Client: My target is signal peptidase I from a flowering plant: MFLLWSTFSEIRFIPSSSMFPTLRVGDRIIIEKVVYLDENFSIARALLSSHSRASYFFRSPAINDIVTFRAPEQEPGFAKDSVFIKRIVAKAGDLVQVRDGSLYVNGVAQVENFIAERPSYTSNLTYVPKGHVYVLGDNRNNSYDSHNWGPLPMDKIVGKYVMCCYRPSNH

The starting antibody Fv is: VH: QVQLVQSGAEVKKPGASVKVSCKAFGYTFTNFFIHWVRQAPGQGLEWVGWISAHSGSTKYAQKFQGRVTMTRDTSISTAYMELSRLRSDDTAVYYCARDIDSDDYSYLNVWGQGTMVTVSS VL: DIQMTQSPSSVSASVGDRVTIACRASQDIVYLLNWYQQRPGKAPQLLIYAADNLYSGVPSRFSGSGSGTDFTLTINSLQPEDFATYYCQQSFDLSPTFGGGTKLEIK

Where do they meet?

Consultant: Heavy CDR3 lies along target strand Val83 to Lys86, heavy CDR2 meets target Asn148 to Gly150, and light CDR1 covers target Phe13 and Pro15. Numbering is sequential along each chain. Every structure, gain, loss and tie here is computed rather than measured.

Client: Heavy Asp101 rests against target Tyr144, while heavy Asp104 bonds to target Arg12 and the Val83 backbone. Would heavy Asp101Leu/Asp104Tyr be an upgrade?

Consultant: No, a predicted downgrade, with no reliable pose. Losing the arginine salt bridge may matter, but the replacements cannot be judged separately.

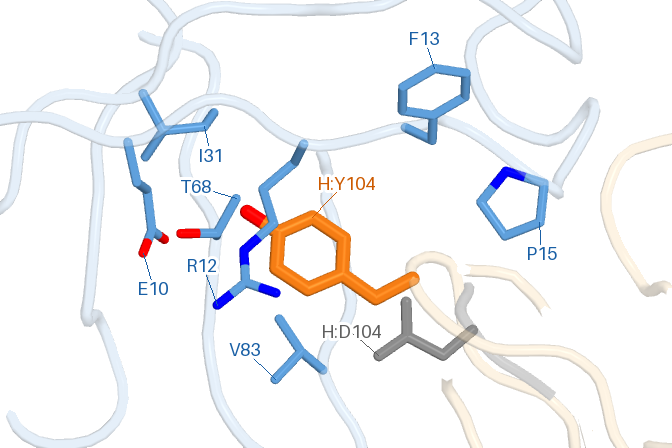
Heavy Asp104Tyr, old side chain gray and new orange, with target residues including Arg12 and Val83 in blue. Each close-up shows one of several predicted models, with close polar atoms joined by dashes; a bond that most other predictions lack is treated as absent in the text.

Client: Heavy His54 touches target Asn148, Trp149 and Gly150, with a backbone hydrogen bond to Asn124. Heavy Asp99 has no steady partner. Does His54Tyr/Asp99Leu make the binder less effective?

Consultant: No, more effective in the prediction, so this becomes the incumbent, the design that further replacements build on. Heavy Tyr54 keeps the packing without that bond. Heavy CDR1 trades bonds to target Glu73 for contacts with Glu75 and Pro76. A broader ring or the removal of a charge could explain the gain.

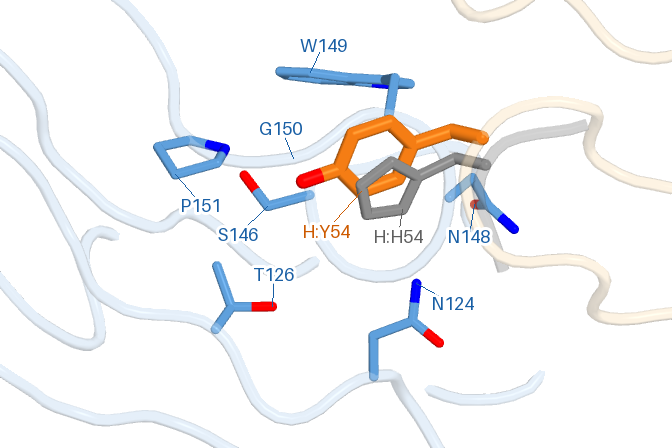
Heavy His54Tyr beside target Asn148, Trp149 and Gly150.

Client: Heavy Asp103 hydrogen-bonds to target Ser16, Ser18 and the Val83 and Ile85 backbones, and pairs with Lys86. Would Asp103Lys hurt the grip?

Consultant: Yes, predicted binding weakens sharply, and the pose is uncertain. Lysine probably brings like charges together in a site suited to a carboxylate.

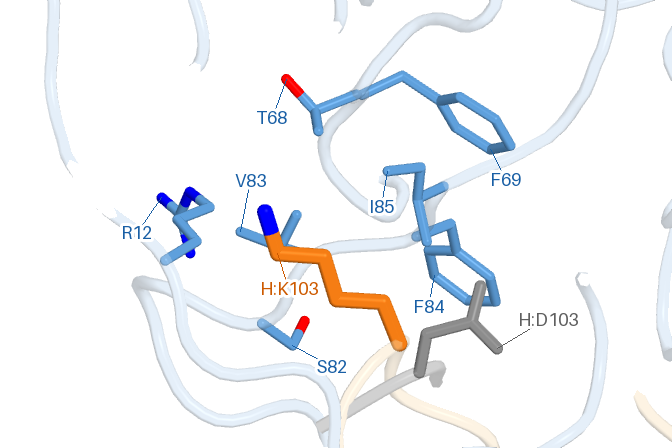
Heavy Asp103Lys laid onto the incumbent's pose, near target Val83, Phe84 and Ile85.

Client: Suppose heavy Tyr54Val/Asp103Phe replaces both that aspartate and the ring against target Trp149. An upgrade?

Consultant: No, a large computed downgrade, without a dependable pose. Phenylalanine cannot reproduce the aspartate's side-chain bonds, and valine may also give up packing.

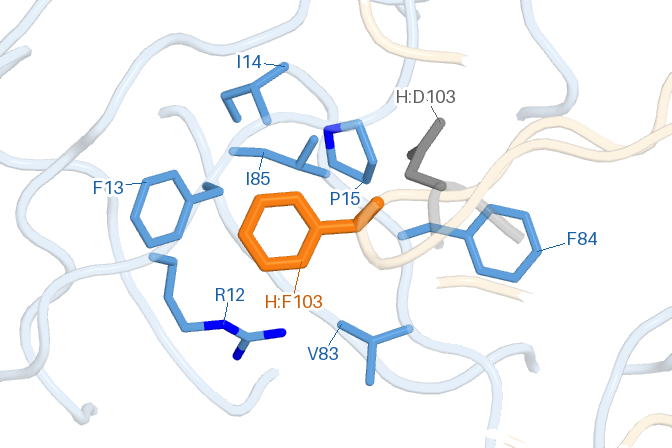
Heavy Asp103Phe near target Phe13, Val83 and Ile85.

Client: Light Leu32 leans on target Pro15. Does Leu32Ile render the binder less effective?

Consultant: No, it is predicted to be about equally effective, and the incumbent stays. Isoleucine only grazes the proline, suggesting that snug packing here matters little.

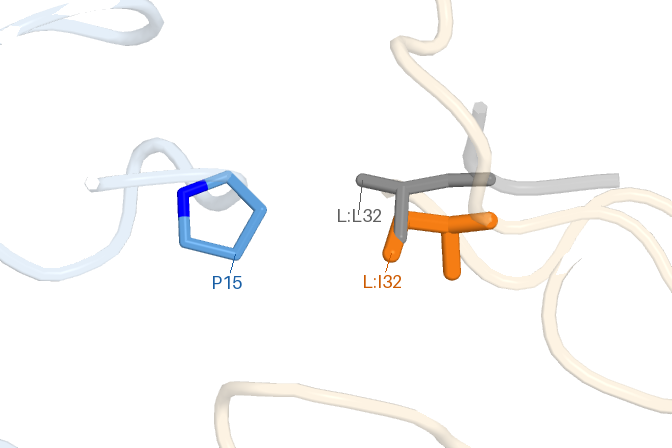
Light Leu32Ile beside target Pro15.

Client: Would heavy Asp101Val, at the position against target Tyr144, hurt the grip?

Consultant: No, modelled binding holds steady, so the incumbent remains. Valine touches target Phe84 and Tyr144, and its backbone bonds to Gln74, while contacts with target Glu75 and Pro76 disappear elsewhere. The charge seems dispensable.

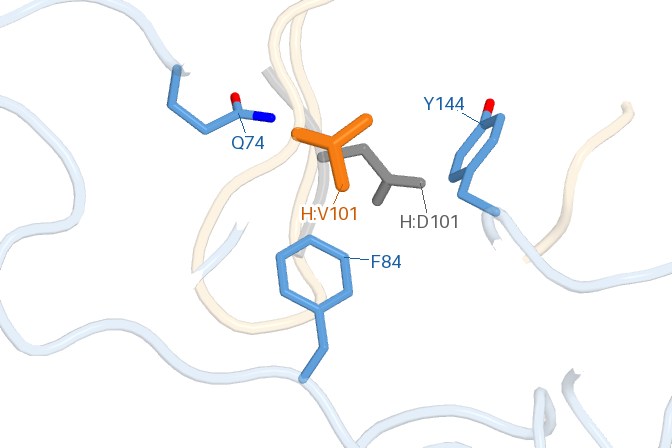
Heavy Asp101Val with target Gln74, Phe84 and Tyr144.

Client: Heavy Tyr54 covers target Asn148 to Gly150, and heavy Ser102 touches target Phe84. Would swapping in Tyr54Arg/Ser102Leu be an upgrade?

Consultant: No, a steep predicted downgrade. No trustworthy pose emerges, so I can only infer that leucine crowds the target strand or arginine substitutes poorly for the ring.

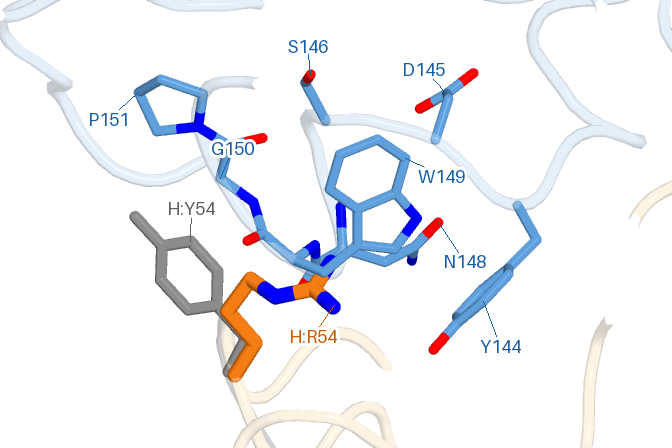
Heavy Tyr54Arg laid onto the incumbent's pose, near target Asn148 and Trp149.

Client: Heavy Ser55 bonds to the backbone of target His147, and heavy Asp101 meets target Tyr144. Is Ser55Tyr/Asp101Ile less effective?

Consultant: Yes, far less by the prediction, with no settled pose. Since the similar valine is tolerated at heavy 101, I suspect the tyrosine, which may not fit where serine approaches the backbone.

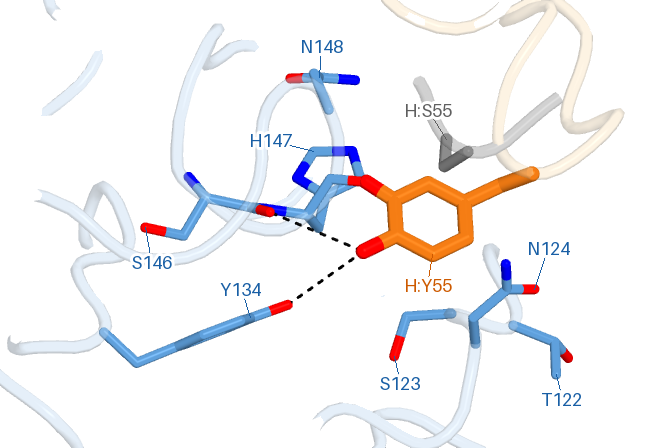
Heavy Ser55Tyr near target Asn124, His147 and Asn148.

Client: Heavy Ser52 nestles against target Asn148 and bonds to its backbone. Would Ser52Phe loosen the grip?

Consultant: Yes, binding is expected to weaken. Phenylalanine finds no lasting contact, and heavy Tyr54 loses target Asn148, although contacts with target Tyr144 and Gly77 appear elsewhere. The ring is probably too bulky.

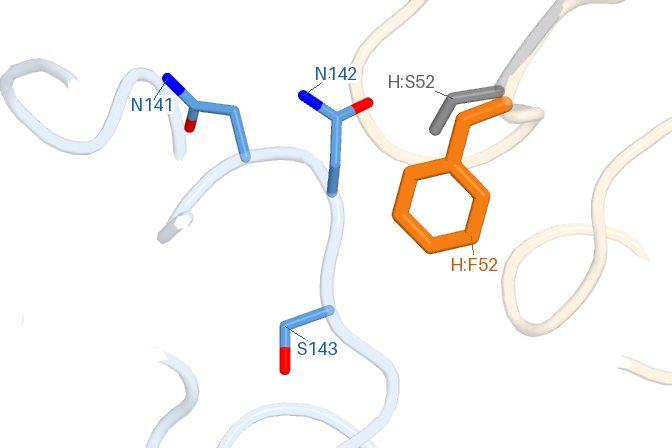
Heavy Ser52Phe near target Asn141, Asn142 and Ser143, with the old binder laid onto the new pose.

Client: Heavy Ser102 meets target Phe84, while heavy Tyr105 touches target Ser82 and bonds to the Ala79 backbone. Suppose someone makes Ser102Leu/Tyr105Ser. An upgrade?

Consultant: No, a major predicted downgrade that leaves the pose unresolved. Added bulk at heavy 102, lost aromatic packing at heavy 105, or both could be responsible.

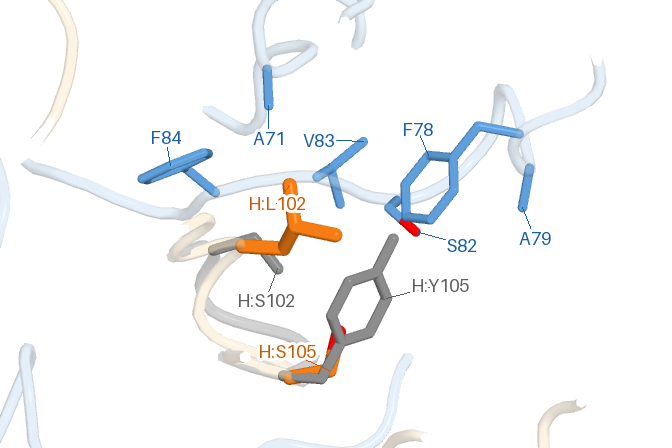
Heavy Ser102Leu/Tyr105Ser with target Ala79, Ser82 and Phe84.

Client: Does heavy Ser55Tyr/Asp103Phe, changing the partners of target His147 and Lys86, make the design less effective?

Consultant: Yes, much less in the modelling, with no credible pose. Both replacements remove hydrogen-bonding side chains from their sites in favor of large rings, a plausible cause, though neither appears alone.

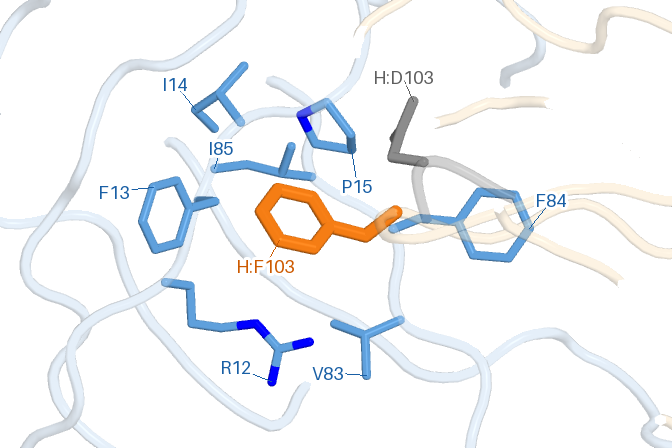
Heavy Asp103Phe near target Arg12, Pro15 and Phe84.

Client: Heavy Tyr107 hydrogen-bonds to the backbone of target Gly77. Would Tyr107Phe hurt the grip?

Consultant: No, it improves predicted binding and becomes the incumbent. The ring settles against target Phe78, suggesting that nonpolar packing suits this spot better than the hydroxyl's bond. Elsewhere, heavy Arg98 pairs with target Glu75 and heavy Trp50 bonds to target Tyr144, while contacts with target Pro76 vanish.

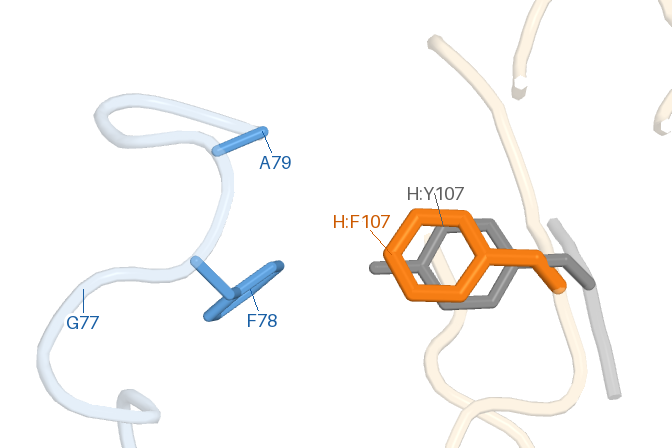
Heavy Tyr107Phe beside target Gly77, Phe78 and Ala79.

Client: Heavy Ser102 now just brushes target Ser82 to Phe84, and heavy Asp104 holds target Arg12 and Val83. Would Ser102Lys/Asp104Glu be an upgrade?

Consultant: No, a severe computed downgrade, and no pose is convincing. Glutamate keeps the charge, so extra length at either position, or lysine's positive charge, may disrupt the loop's fit.

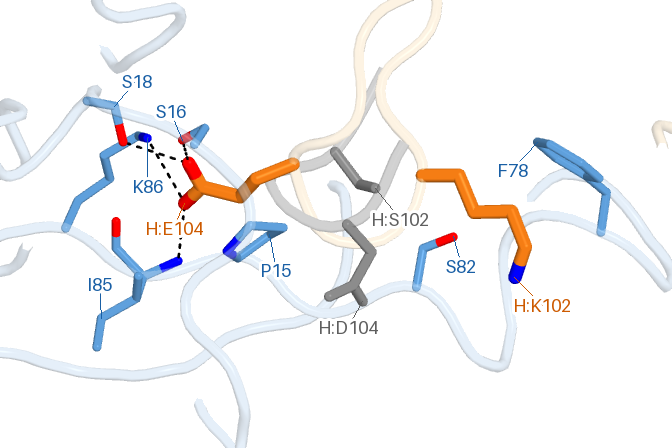
Heavy Ser102Lys/Asp104Glu with target Ser16, Ser82 and Lys86.

Client: Light Leu94, in CDR3, lies against target Asn142 and Tyr144. Does Leu94Glu render the binder less effective?

Consultant: Yes, predicted binding is far weaker. Glutamate keeps the asparagine contact, but target Tyr144 loses both this packing and its bond to heavy Trp50. That ring probably prefers a nonpolar neighbor here.

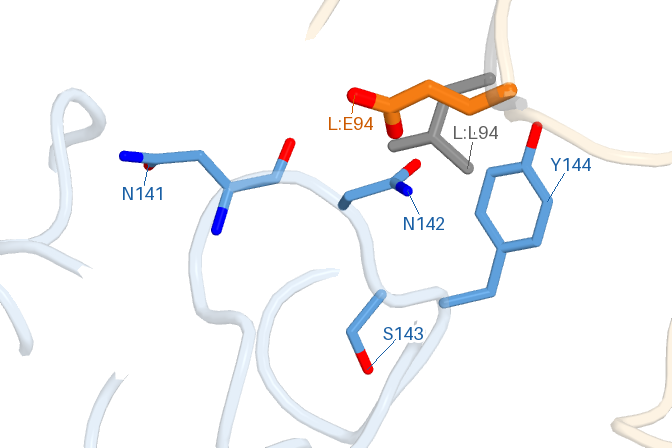
Light Leu94Glu beside target Asn142 and Tyr144.

Client: Heavy Ser52 bonds to target Asn148, and heavy Asp101 now touches target Phe84 and Tyr144. Would Ser52Ala/Asp101Pro hurt the grip?

Consultant: No, the modelled grip improves, making this the incumbent. Both positions keep their packing. Alanine gives up the hydrogen bond, but heavy Ser55 gains a backbone bond to target Asn148. Alanine may fit the tight space and proline may stiffen heavy CDR3, though neither earns separate credit.

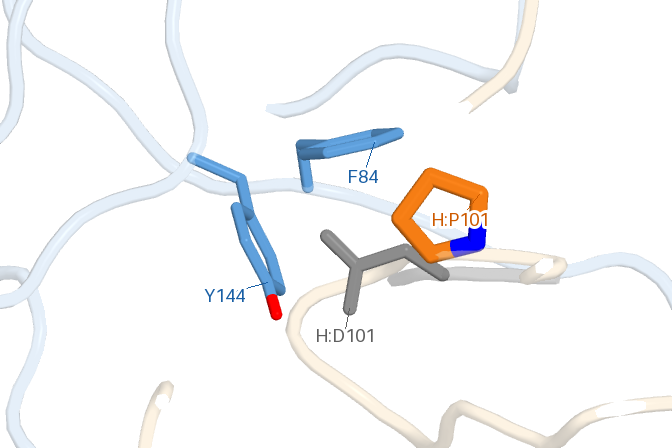
Heavy Asp101Pro with target Phe84 and Tyr144.

Client: Heavy Asp103 still engages target Ser16, Ser18 and Val83 to Lys86. Suppose someone swaps in Asp103Gln. An upgrade?

Consultant: No, a predicted downgrade. Glutamine loses that network and bonds to the backbone of target Asn142 instead. Polarity alone apparently cannot stand in for a short, charged side chain.

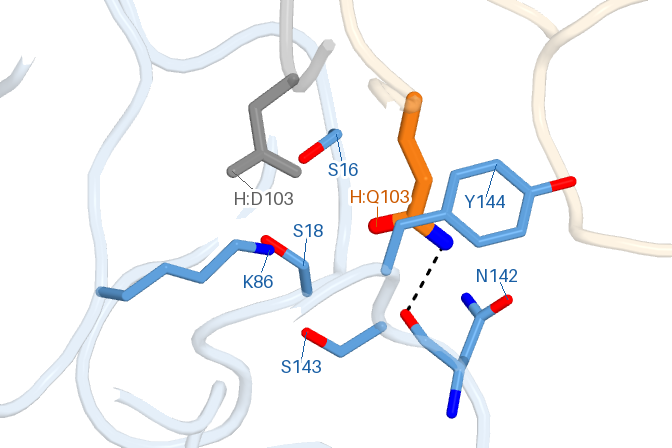
Heavy Asp103Gln with target Ser16, Lys86 and Asn142, the old binder laid onto the new pose.

Client: Which design comes out best?

Consultant: Heavy Ser52Ala/His54Tyr/Asp99Leu/Asp101Pro/Tyr107Phe, with the light chain unchanged, is predicted to bind far better than the start: VH: QVQLVQSGAEVKKPGASVKVSCKAFGYTFTNFFIHWVRQAPGQGLEWVGWIAAYSGSTKYAQKFQGRVTMTRDTSISTAYMELSRLRSDDTAVYYCARLIPSDDYSFLNVWGQGTMVTVSS VL: DIQMTQSPSSVSASVGDRVTIACRASQDIVYLLNWYQQRPGKAPQLLIYAADNLYSGVPSRFSGSGSGTDFTLTINSLQPEDFATYYCQQSFDLSPTFGGGTKLEIK

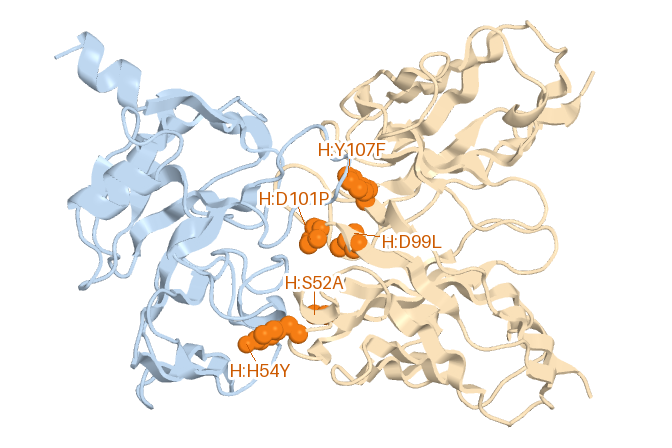
The final complex, target pale blue and binder pale orange, with side chains that differ from the start as orange spheres.

Client: So what does this target want?

Consultant: The predictions favor a polar anchor flanked by nonpolar packing. The anchor is aspartate at heavy 103, facing target Ser16, Ser18 and Lys86. For packing, they favor phenylalanine at heavy 107 against target Phe78, and leucine at light 94 against target Tyr144. Heavy 52 does best small, while heavy 101 accepts valine or proline.

Less certainly, because the evidence comes from paired replacements, they favor tyrosines at heavy 54 and 105, leucine at heavy 99, serines at heavy 55 and 102, and aspartate at heavy 104. They argue against replacing the anchor, putting an acid at light 94, or adding bulk where small residues approach the target's backbone.